Designing a nanobody against the bacterial repressor SmtB

This site on SmtB, a bacterial helix-turn-helix transcriptional repressor, poses a mixed chemical problem. One loop presents two arginines and an aspartate beside a proline, while aromatic rings lie on a nearby helix and strand. A binder has to accommodate charged groups that water already solvates well and cover the nonpolar surface next to them. All structures and binding effects described here are computed, not measured.

Target sequence: MNINIDVESSSLAMAALASPVRLQILLWLLDPRAHFPRQRDGDLVDDGVCVGFITEKVGLSQPTVSSHMKKMSEAGLVTGKRIGNWMFYKPDRTRLEDLGLKLTCASQTDPEASNAGQLATETVS

Starting nanobody: EVQLVESGGGLVQPGGSLRLSCAASGVTSSDYDMGWFRQAPGKGREFVATHDSDGGGYRTNYADSVKGRFTISRDNAGNSVYLQMNSLRAEDTAVYYCLFLEYPDGDYSNPKWYWGQGTQVTVSS

Computed backbone of the complex, before any changes:
Amino acid sequence: MNINIDVESSSLAMAALASPVRLQILLWLLDPRAHFPRQRDGDLVDDGVCVGFITEKVGLSQPTVSSHMKKMSEAGLVTGKRIGNWMFYKPDRTRLEDLGLKLTCASQTDPEASNAGQLATETVS
Amino acid sequence: EVQLVESGGGLVQPGGSLRLSCAASGVTSSDYDMGWFRQAPGKGREFVATHDSDGGGYRTNYADSVKGRFTISRDNAGNSVYLQMNSLRAEDTAVYYCLFLEYPDGDYSNPKWYWGQGTQVTVSS
């Protein structure tokens, strides 16, 4: 199985998650009905979590939270959507799944595979 | 200004029950939601339940960890919310905070959050 990881793109994603705050926000966004009350505007899952709700839950200033969300969005970990005057953020589940699967696959490469392939070639009559 | 008074916390054995109450005063709008969050030692506040309007009726929402064990209800005549907690477990030990959400100028994407002082629930043998 070949390792097919875009190092630059993956490094940006990892850097964006190297913050306890950003990682915590992302985990909440992945299970938003467990962590946020119902939004009157925008569905927590289908539209994402309003920046106002994220701000209240994390307990930092809104400009600070907006800066964190921008970093995650630029790294491709969340997508933002404007409804009315406010941004709503949801996780990019496909991006996260792809990164996790590729790292899992990389961890499972067999360093003896080229030797096994050479042995198999040499032993075929 | 909205003020919240919580009551009903205490010490209870696993499997026991408690009923929390929260009374809101200073309410000037009929367009608001109420609910409960909780905070275990060393952790952030997590969602427990809300009782909020849904097109002329009421909608209840629960965290997965409490579904089937906790029931939120609301006083028809007043601005009070209750949380009936049954089958309590050690992991339910937390300070429980009443939440009041109001929507200034009808801006449902930027509610104003009000918190009570909290009431301690301890589940221990």

Numbering runs sequentially along each chain and follows no antibody scheme. In the starting model, the binder's Asp31 and Asp33 in CDR1 form salt bridges with target Arg40, and its Asp52 in CDR2 pairs with target Arg38. Binder Phe37, Phe47, Leu99, Leu101 and Trp113 gather around target Pro37, and CDR3 also reaches the target's Asp41, Phe53 and Trp86. Every edit is made in the binder, and each trial starts from, and is compared with, the best design so far.

Q: What is the expected effect of S53E on binding?

A: It is expected to diminish binding greatly, so the starting design stays. Binder Ser53 in CDR2 makes a backbone hydrogen bond to target Arg38 and a hydrogen bond to target Arg40. With glutamate, the binder cannot be placed reliably. An acid seems a natural partner for arginines, so the trouble may be its length.

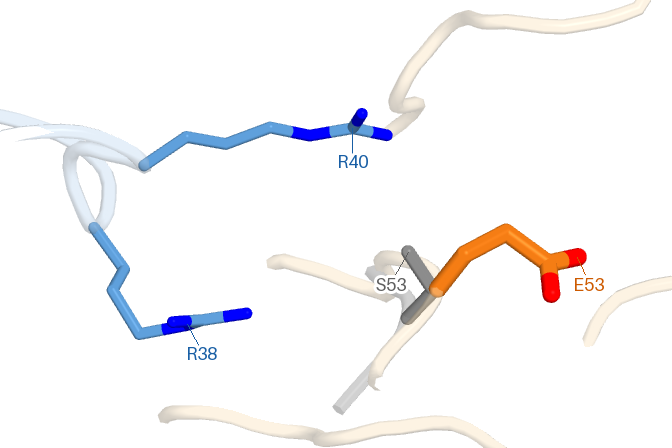
S53E is shown with the old side chain in gray, the new one in orange, and target Arg38 and Arg40 in blue. Each close-up shows one of several predicted models, with close polar atoms joined by dashes; some don't hold up in repeat predictions, and the text doesn't count them.

Q: Does S53D+D105N+S109N do anything to predicted binding?

A: Yes, it strengthens predicted binding, and all three edits carry forward. In CDR3, Asn109 keeps serine's hydrogen bond to target Asp41 and extends its packing from target Trp86 to Cys50 and Phe88. Binder Asp53 trades serine's bonds for a backbone hydrogen bond to target Arg40, while position 105 has no stable contact before or after. Binder Trp113 gains contacts with target Glu56 and Lys57 as binder Trp115 and Arg45 lose theirs. The broader packing may help, but no edit is isolated.

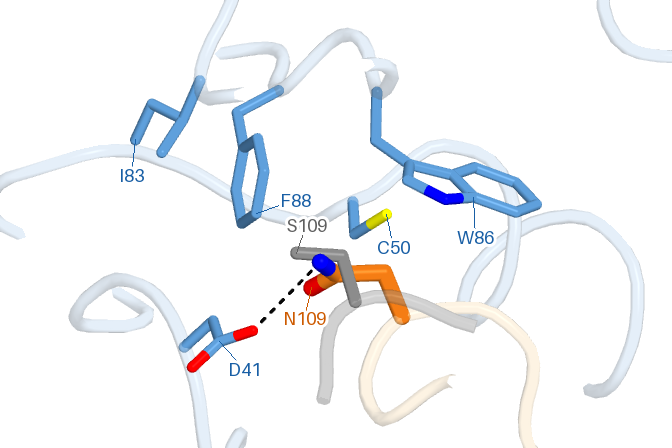
S109N is shown with target Asp41, Cys50, Ile83, Trp86 and Phe88.

Q: Is P111N predicted to weaken or strengthen binding?

A: It is predicted to weaken binding sharply and is dropped. Pro111 in CDR3 rests against target Gly52 and Phe53, whereas the asparagine variant yields no trustworthy complex. Proline probably supplies both a compact nonpolar surface and a restraint on the loop.

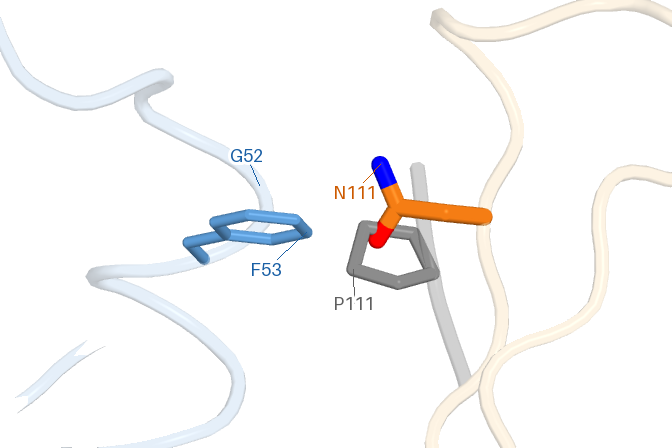
P111N is shown with target Gly52 and Phe53.

Q: What effect should we expect from D54Y?

A: Expected binding falls steeply, and the edit is not kept. Asp54 in CDR2 has no lasting contact with the target, yet tyrosine here leaves the binder's placement uncertain. The contacts do not explain this result.

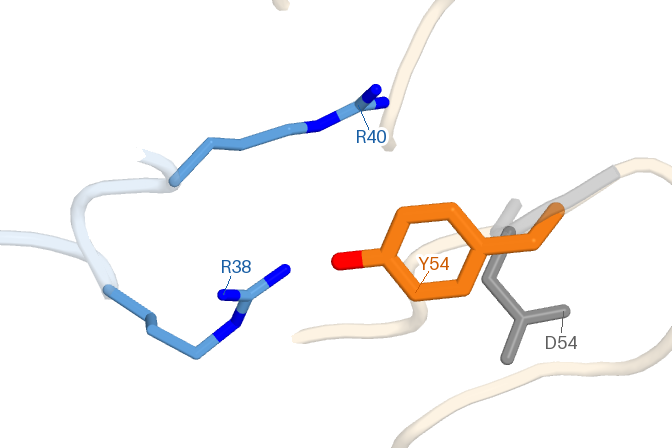
D54Y is shown near target Arg38 and Arg40, with the variant laid onto the earlier design's pose.

Q: Does D53N change computed binding at all?

A: Not really; it is computed to be about neutral, and Asp53 stays. Aspartate's backbone hydrogen bond to target Arg40 gives way to a glancing contact. Binder Arg45 regains a backbone hydrogen bond to target Lys57, while binder Trp113 loses one to target Glu56. A negative charge at binder position 53 appears dispensable.

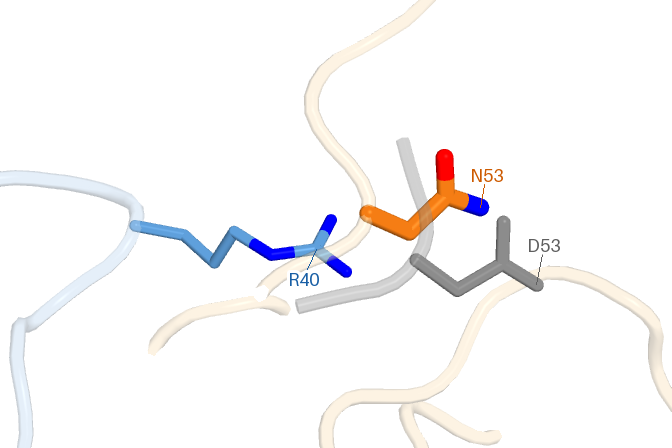
D53N is shown with target Arg40.

Q: Does S29F weaken or strengthen modelled binding?

A: Neither; modelled binding holds about steady, and serine stays. Neither residue at this CDR1 position engages the target consistently, so the added ring apparently has nothing to cover. Binder Phe47 loses its packing against target Pro37 at no evident cost.

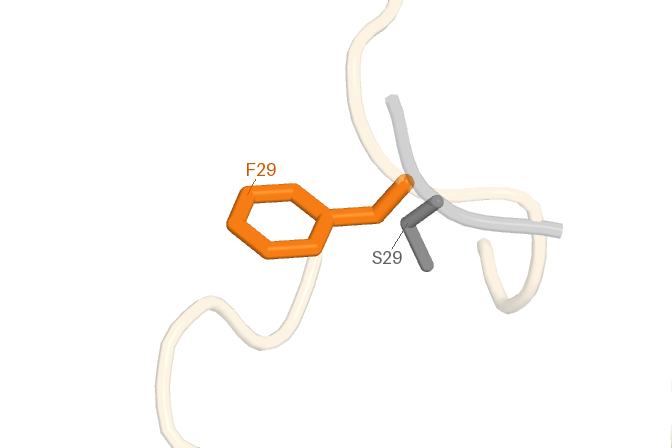
S29F is shown with no target residue close enough to draw.

Q: What is the expected effect of D53N+D54Y+L101M?

A: It is expected to enhance binding, and it becomes the best design so far. Met101 in CDR3 lies against target Pro37, as leucine does. Binder Asn53 only grazes target Arg40, giving up the backbone hydrogen bond, and position 54 still has no stable partner. Binder Arg45 regains its bond to target Lys57, but Asp52 loses its salt bridge to target Arg38 and Asn109 its contact with target Cys50.

These contacts do not account for the gain. Since D54Y alone is very unfavorable and D53N alone is neutral, the edits seem to depend on one another.

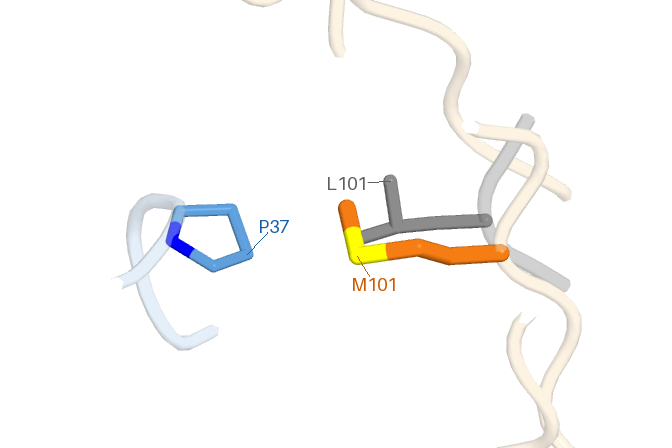
L101M is shown with target Pro37.

Q: Does N109D make any difference to predicted binding?

A: Yes, it weakens predicted binding severely and is discarded. Binder Asn109 hydrogen-bonds to target Asp41 and lies against target Trp86 and Phe88. Aspartate has nearly the same shape but gives no dependable pose, plausibly because it brings a negative charge up to another acid.

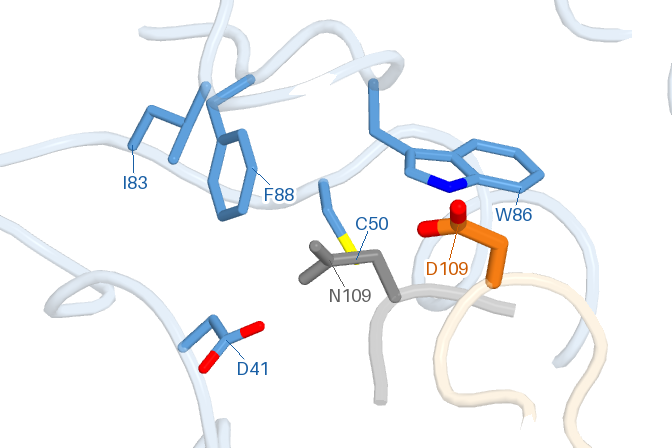
N109D is shown near target Asp41, Cys50, Trp86 and Phe88, with the variant laid onto the earlier design's pose.

Q: Is D107G computed to weaken or strengthen binding?

A: It weakens computed binding greatly, so Asp107 stays. This CDR3 residue both hydrogen-bonds to target Trp86 and presses against it. The glycine variant has no convincing placement, perhaps because removing the side chain sacrifices that fit and loosens the loop.

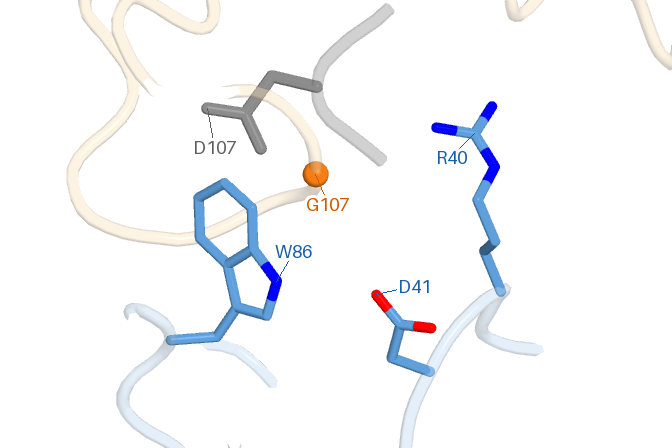
D107G is shown with target Arg40, Asp41 and Trp86.

Q: How is D31G+Y103R+D107E expected to affect binding?

A: It is expected to diminish binding sharply, and none of the edits is kept. Beforehand, binder Asp31 forms a salt bridge with target Arg40, binder Tyr103 leans on the same arginine, and binder Asp107 holds target Trp86. Afterward, no reliable complex emerges. Removing an acid and adding a positive charge near Arg40 could both hurt, as could lengthening residue 107, but their shares cannot be separated.

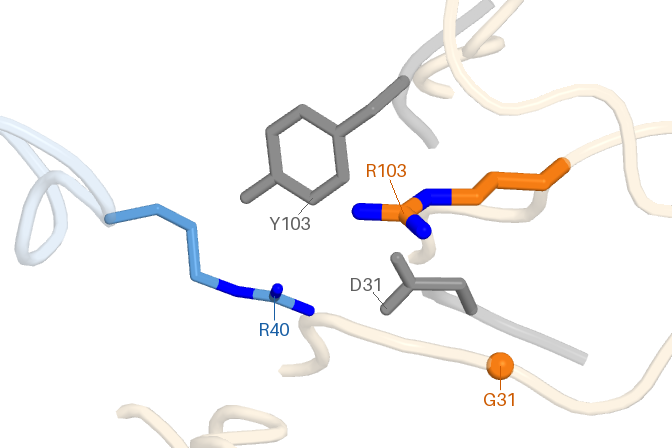
Y103R and D31G are shown near target Arg40, with the variant laid onto the earlier design's pose.

Q: Does Y58D do anything to modelled binding?

A: Yes, it strengthens modelled binding and carries forward. Neither residue at this CDR2 position makes a persistent target contact. Elsewhere, binder Phe47, Tyr54 and Asn109 gain packing against target Phe36, Arg40 and Cys50, respectively. Binder Arg59 stops packing against target Arg38, and Asn109 loses its hydrogen bond to target Asp41. The benefit may be indirect, through loop adjustment or a more negative surface facing the arginines.

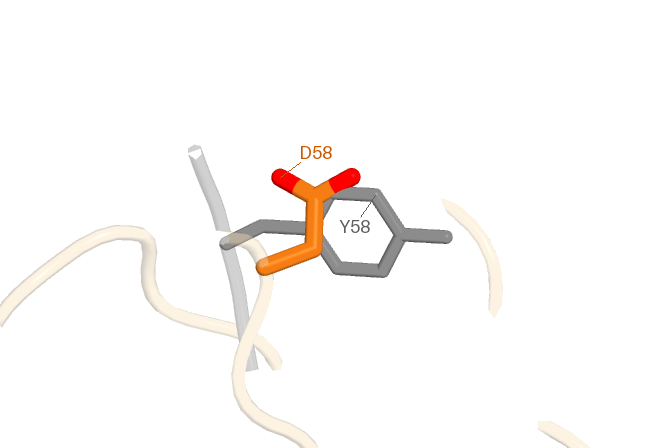
Y58D is shown with no target residue close enough to draw.

Q: Does T50S+Y54F+M101I weaken or strengthen predicted binding?

A: It weakens predicted binding greatly and is set aside. Binder Thr50 sits against target Pro37, whereas serine only brushes Pro37 and Arg38. Binder Phe54 and Ile101 preserve the packing on target Arg40 and Pro37, respectively. Although Asn109 recovers its bond to target Asp41, binder Phe37, Asn61 and Trp113 each lose an interaction. A poorer fit around the proline is plausible, but no single edit can be blamed.

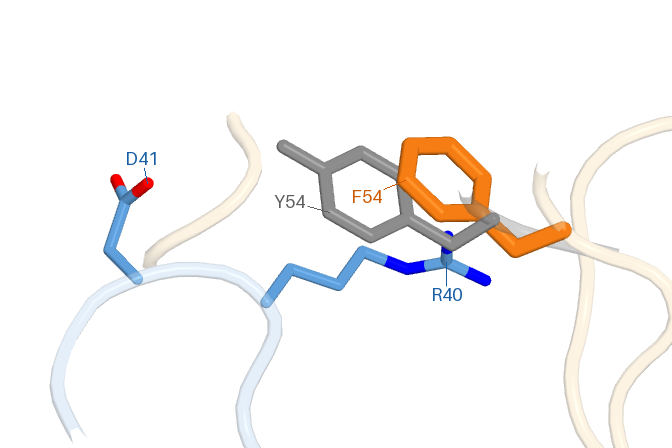
Y54F is shown with target Arg40 and Asp41.

Q: What is the expected effect of Y108R?

A: A large loss of binding is expected, so tyrosine stays. Tyr108 in CDR3 lies across target Arg40 and Asp41, while the arginine variant cannot be positioned with confidence. Arginine might pair with the acid, but repulsion from Arg40 and loss of the ring probably outweigh that.

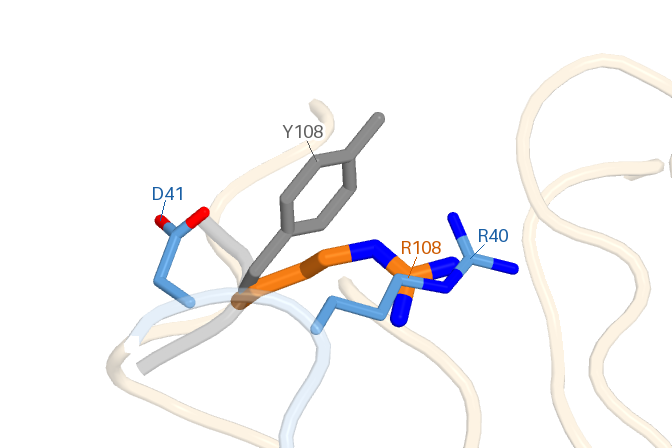
Y108R is shown near target Arg40 and Asp41, with the variant laid onto the earlier design's pose.

Q: Does Y54D+G57S+N109S alter computed binding at all?

A: Yes, it weakens computed binding severely and is dropped. In the best design so far, Tyr54 contacts target Arg40, Asn109 contacts target Cys50, Trp86 and Phe88, and Gly57 has no regular partner. The variant has no credible pose, even though two edits restore starting residues. Lost packing or lost glycine flexibility could contribute, and this trial cannot distinguish them.

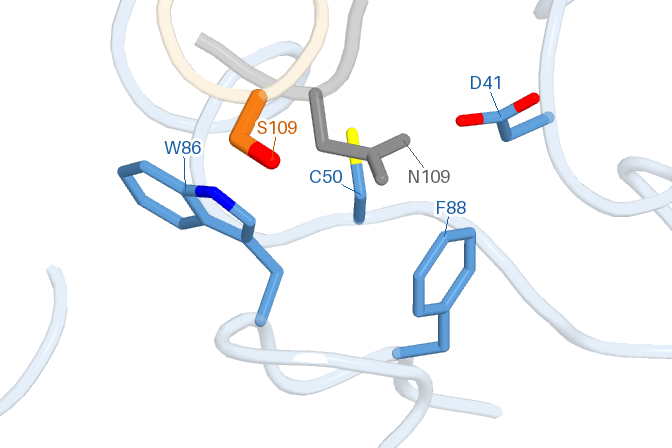
N109S is shown near target Asp41, Cys50, Trp86 and Phe88, with the variant laid onto the earlier design's pose.

Q: Is N109F predicted to weaken or strengthen binding?

A: It is predicted to weaken binding greatly, so Asn109 stays. Phenylalanine still reaches target Trp86 and Phe88, but it contacts target Asp41 in place of Cys50, and the binder shifts on the target. Despite its aromatic neighbors, the ring seems too bulky for the existing arrangement.

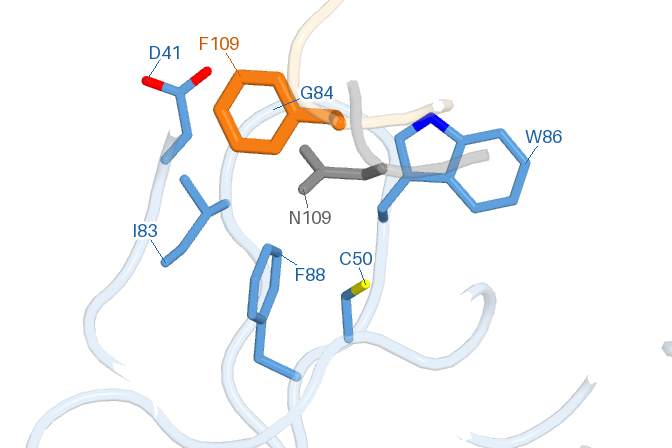
N109F is shown with target Asp41, Cys50, Ile83, Gly84, Trp86 and Phe88.

Q: What effect should we expect from P111L?

A: It is expected to diminish binding and is not kept. Leucine preserves proline's packing on target Gly52 and Phe53 and adds Glu56. Nearby, binder Tyr108 gains hydrogen bonds to the target backbone and contact with target Cys50, but stops packing on target Arg40. Binder Asn109 loses target Cys50 and Phe88. A nonpolar replacement seems to fill proline's place without holding the loop in the same shape.

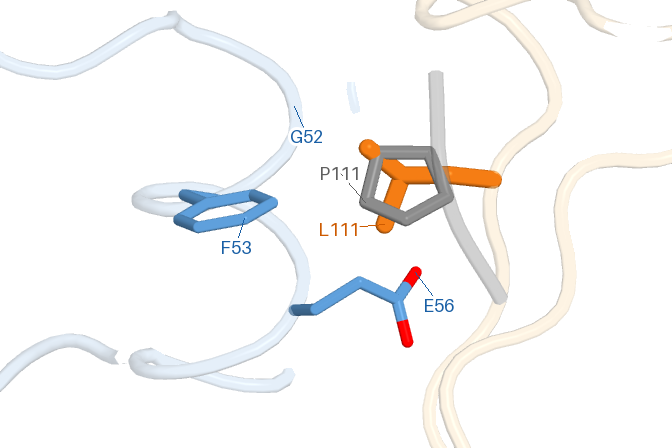
P111L is shown with target Gly52, Phe53 and Glu56.

Q: Does R59D do anything to predicted binding?

A: Yes, it strengthens predicted binding and joins the best design so far. Arg59 in CDR2 puts a positive charge close to target Arg38. Aspartate itself hardly reaches Arg38, but that arginine gains a salt bridge with binder Asp52, packing with Tyr54 and a backbone hydrogen bond with Asp58. Binder Thr50, Tyr103 and Tyr108 lose some packing. Relieving the repulsion probably lets the rest of CDR2 close around Arg38.

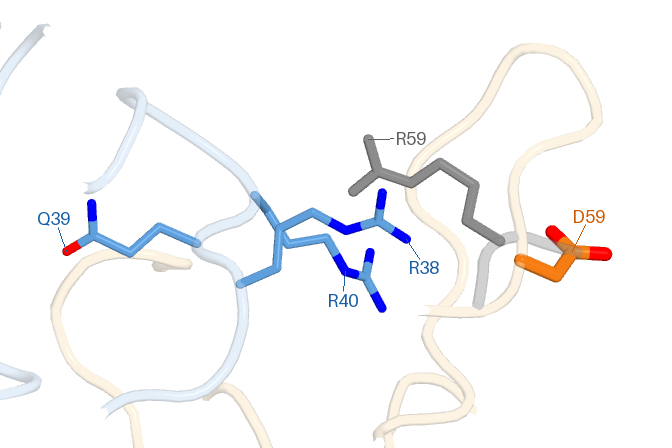
R59D is shown with target Arg38, Gln39 and Arg40.

Q: Does D58Y weaken or strengthen modelled binding?

A: It weakens modelled binding, so Asp58 stays. This aspartate now makes both a salt bridge and a backbone hydrogen bond with target Arg38, whereas tyrosine holds no stable contact. Binder Asp59 picks up a salt bridge to Arg38, but binder Tyr54 and Thr60 lose their hold on it. The neighboring acid apparently compensates only in part.

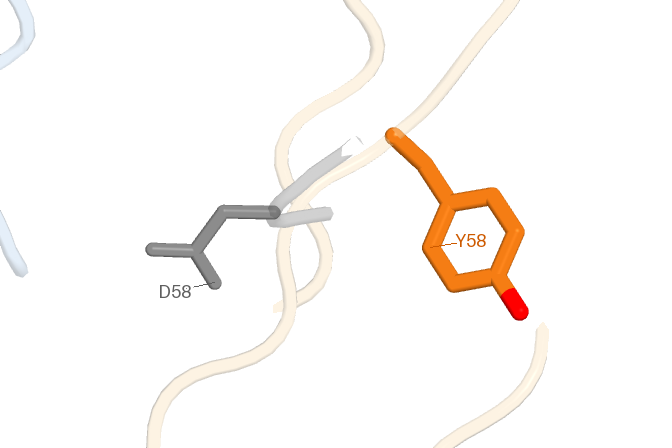
D58Y is shown with the old binder laid onto the new pose and no target residue close enough to draw.

The best design overall is S53N+D54Y+Y58D+R59D+L101M+D105N+S109N. It is predicted to bind far better than the starting nanobody, and its interface is modelled with confidence.

Final sequence: EVQLVESGGGLVQPGGSLRLSCAASGVTSSDYDMGWFRQAPGKGREFVATHDNYGGGDDTNYADSVKGRFTISRDNAGNSVYLQMNSLRAEDTAVYYCLFMEYPNGDYNNPKWYWGQGTQVTVSS

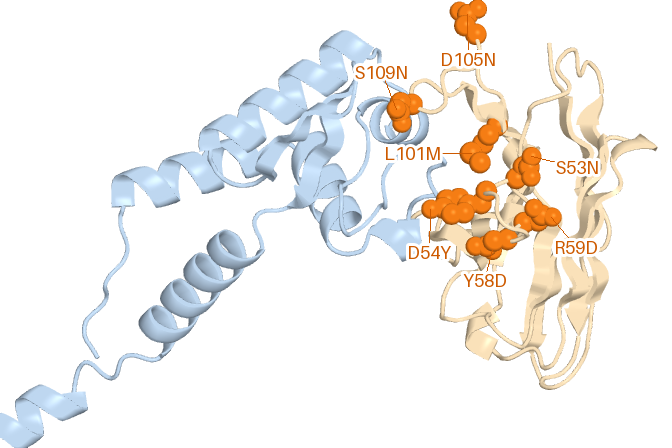
The whole final complex is shown with the target in pale blue, the binder in pale orange, and side chains that differ from the start as orange spheres.

The predictions favor an acidic surface facing the target's arginines. Binder Asp31 and Asp33 pair with target Arg40, Asp52 and Asp58 pair with target Arg38, and position 59 does better with aspartate than arginine. Binder Tyr54 and Tyr108 add packing against target Arg38 and Arg40, respectively. Around target Pro37, the favored design uses aromatic and nonpolar side chains: Phe37, Phe47, Met101 and Trp113. Its CDR3 also offers Asp107 and Asn110 to target Trp86, a compact, neutral Asn109 to target Trp86 and Phe88, and a rigid Pro111 to target Gly52 and Phe53.

The predictions disfavor glutamate at binder position 53, glycine at 107, arginine at 108, an acid or a bulky ring at 109, and asparagine or leucine at 111. Tyrosine at 54 is favored only in the company of other edits. Overall, they favor negative charge near the target's arginines, provided it fits the space, stays clear of target Asp41 and preserves the packing of CDR3.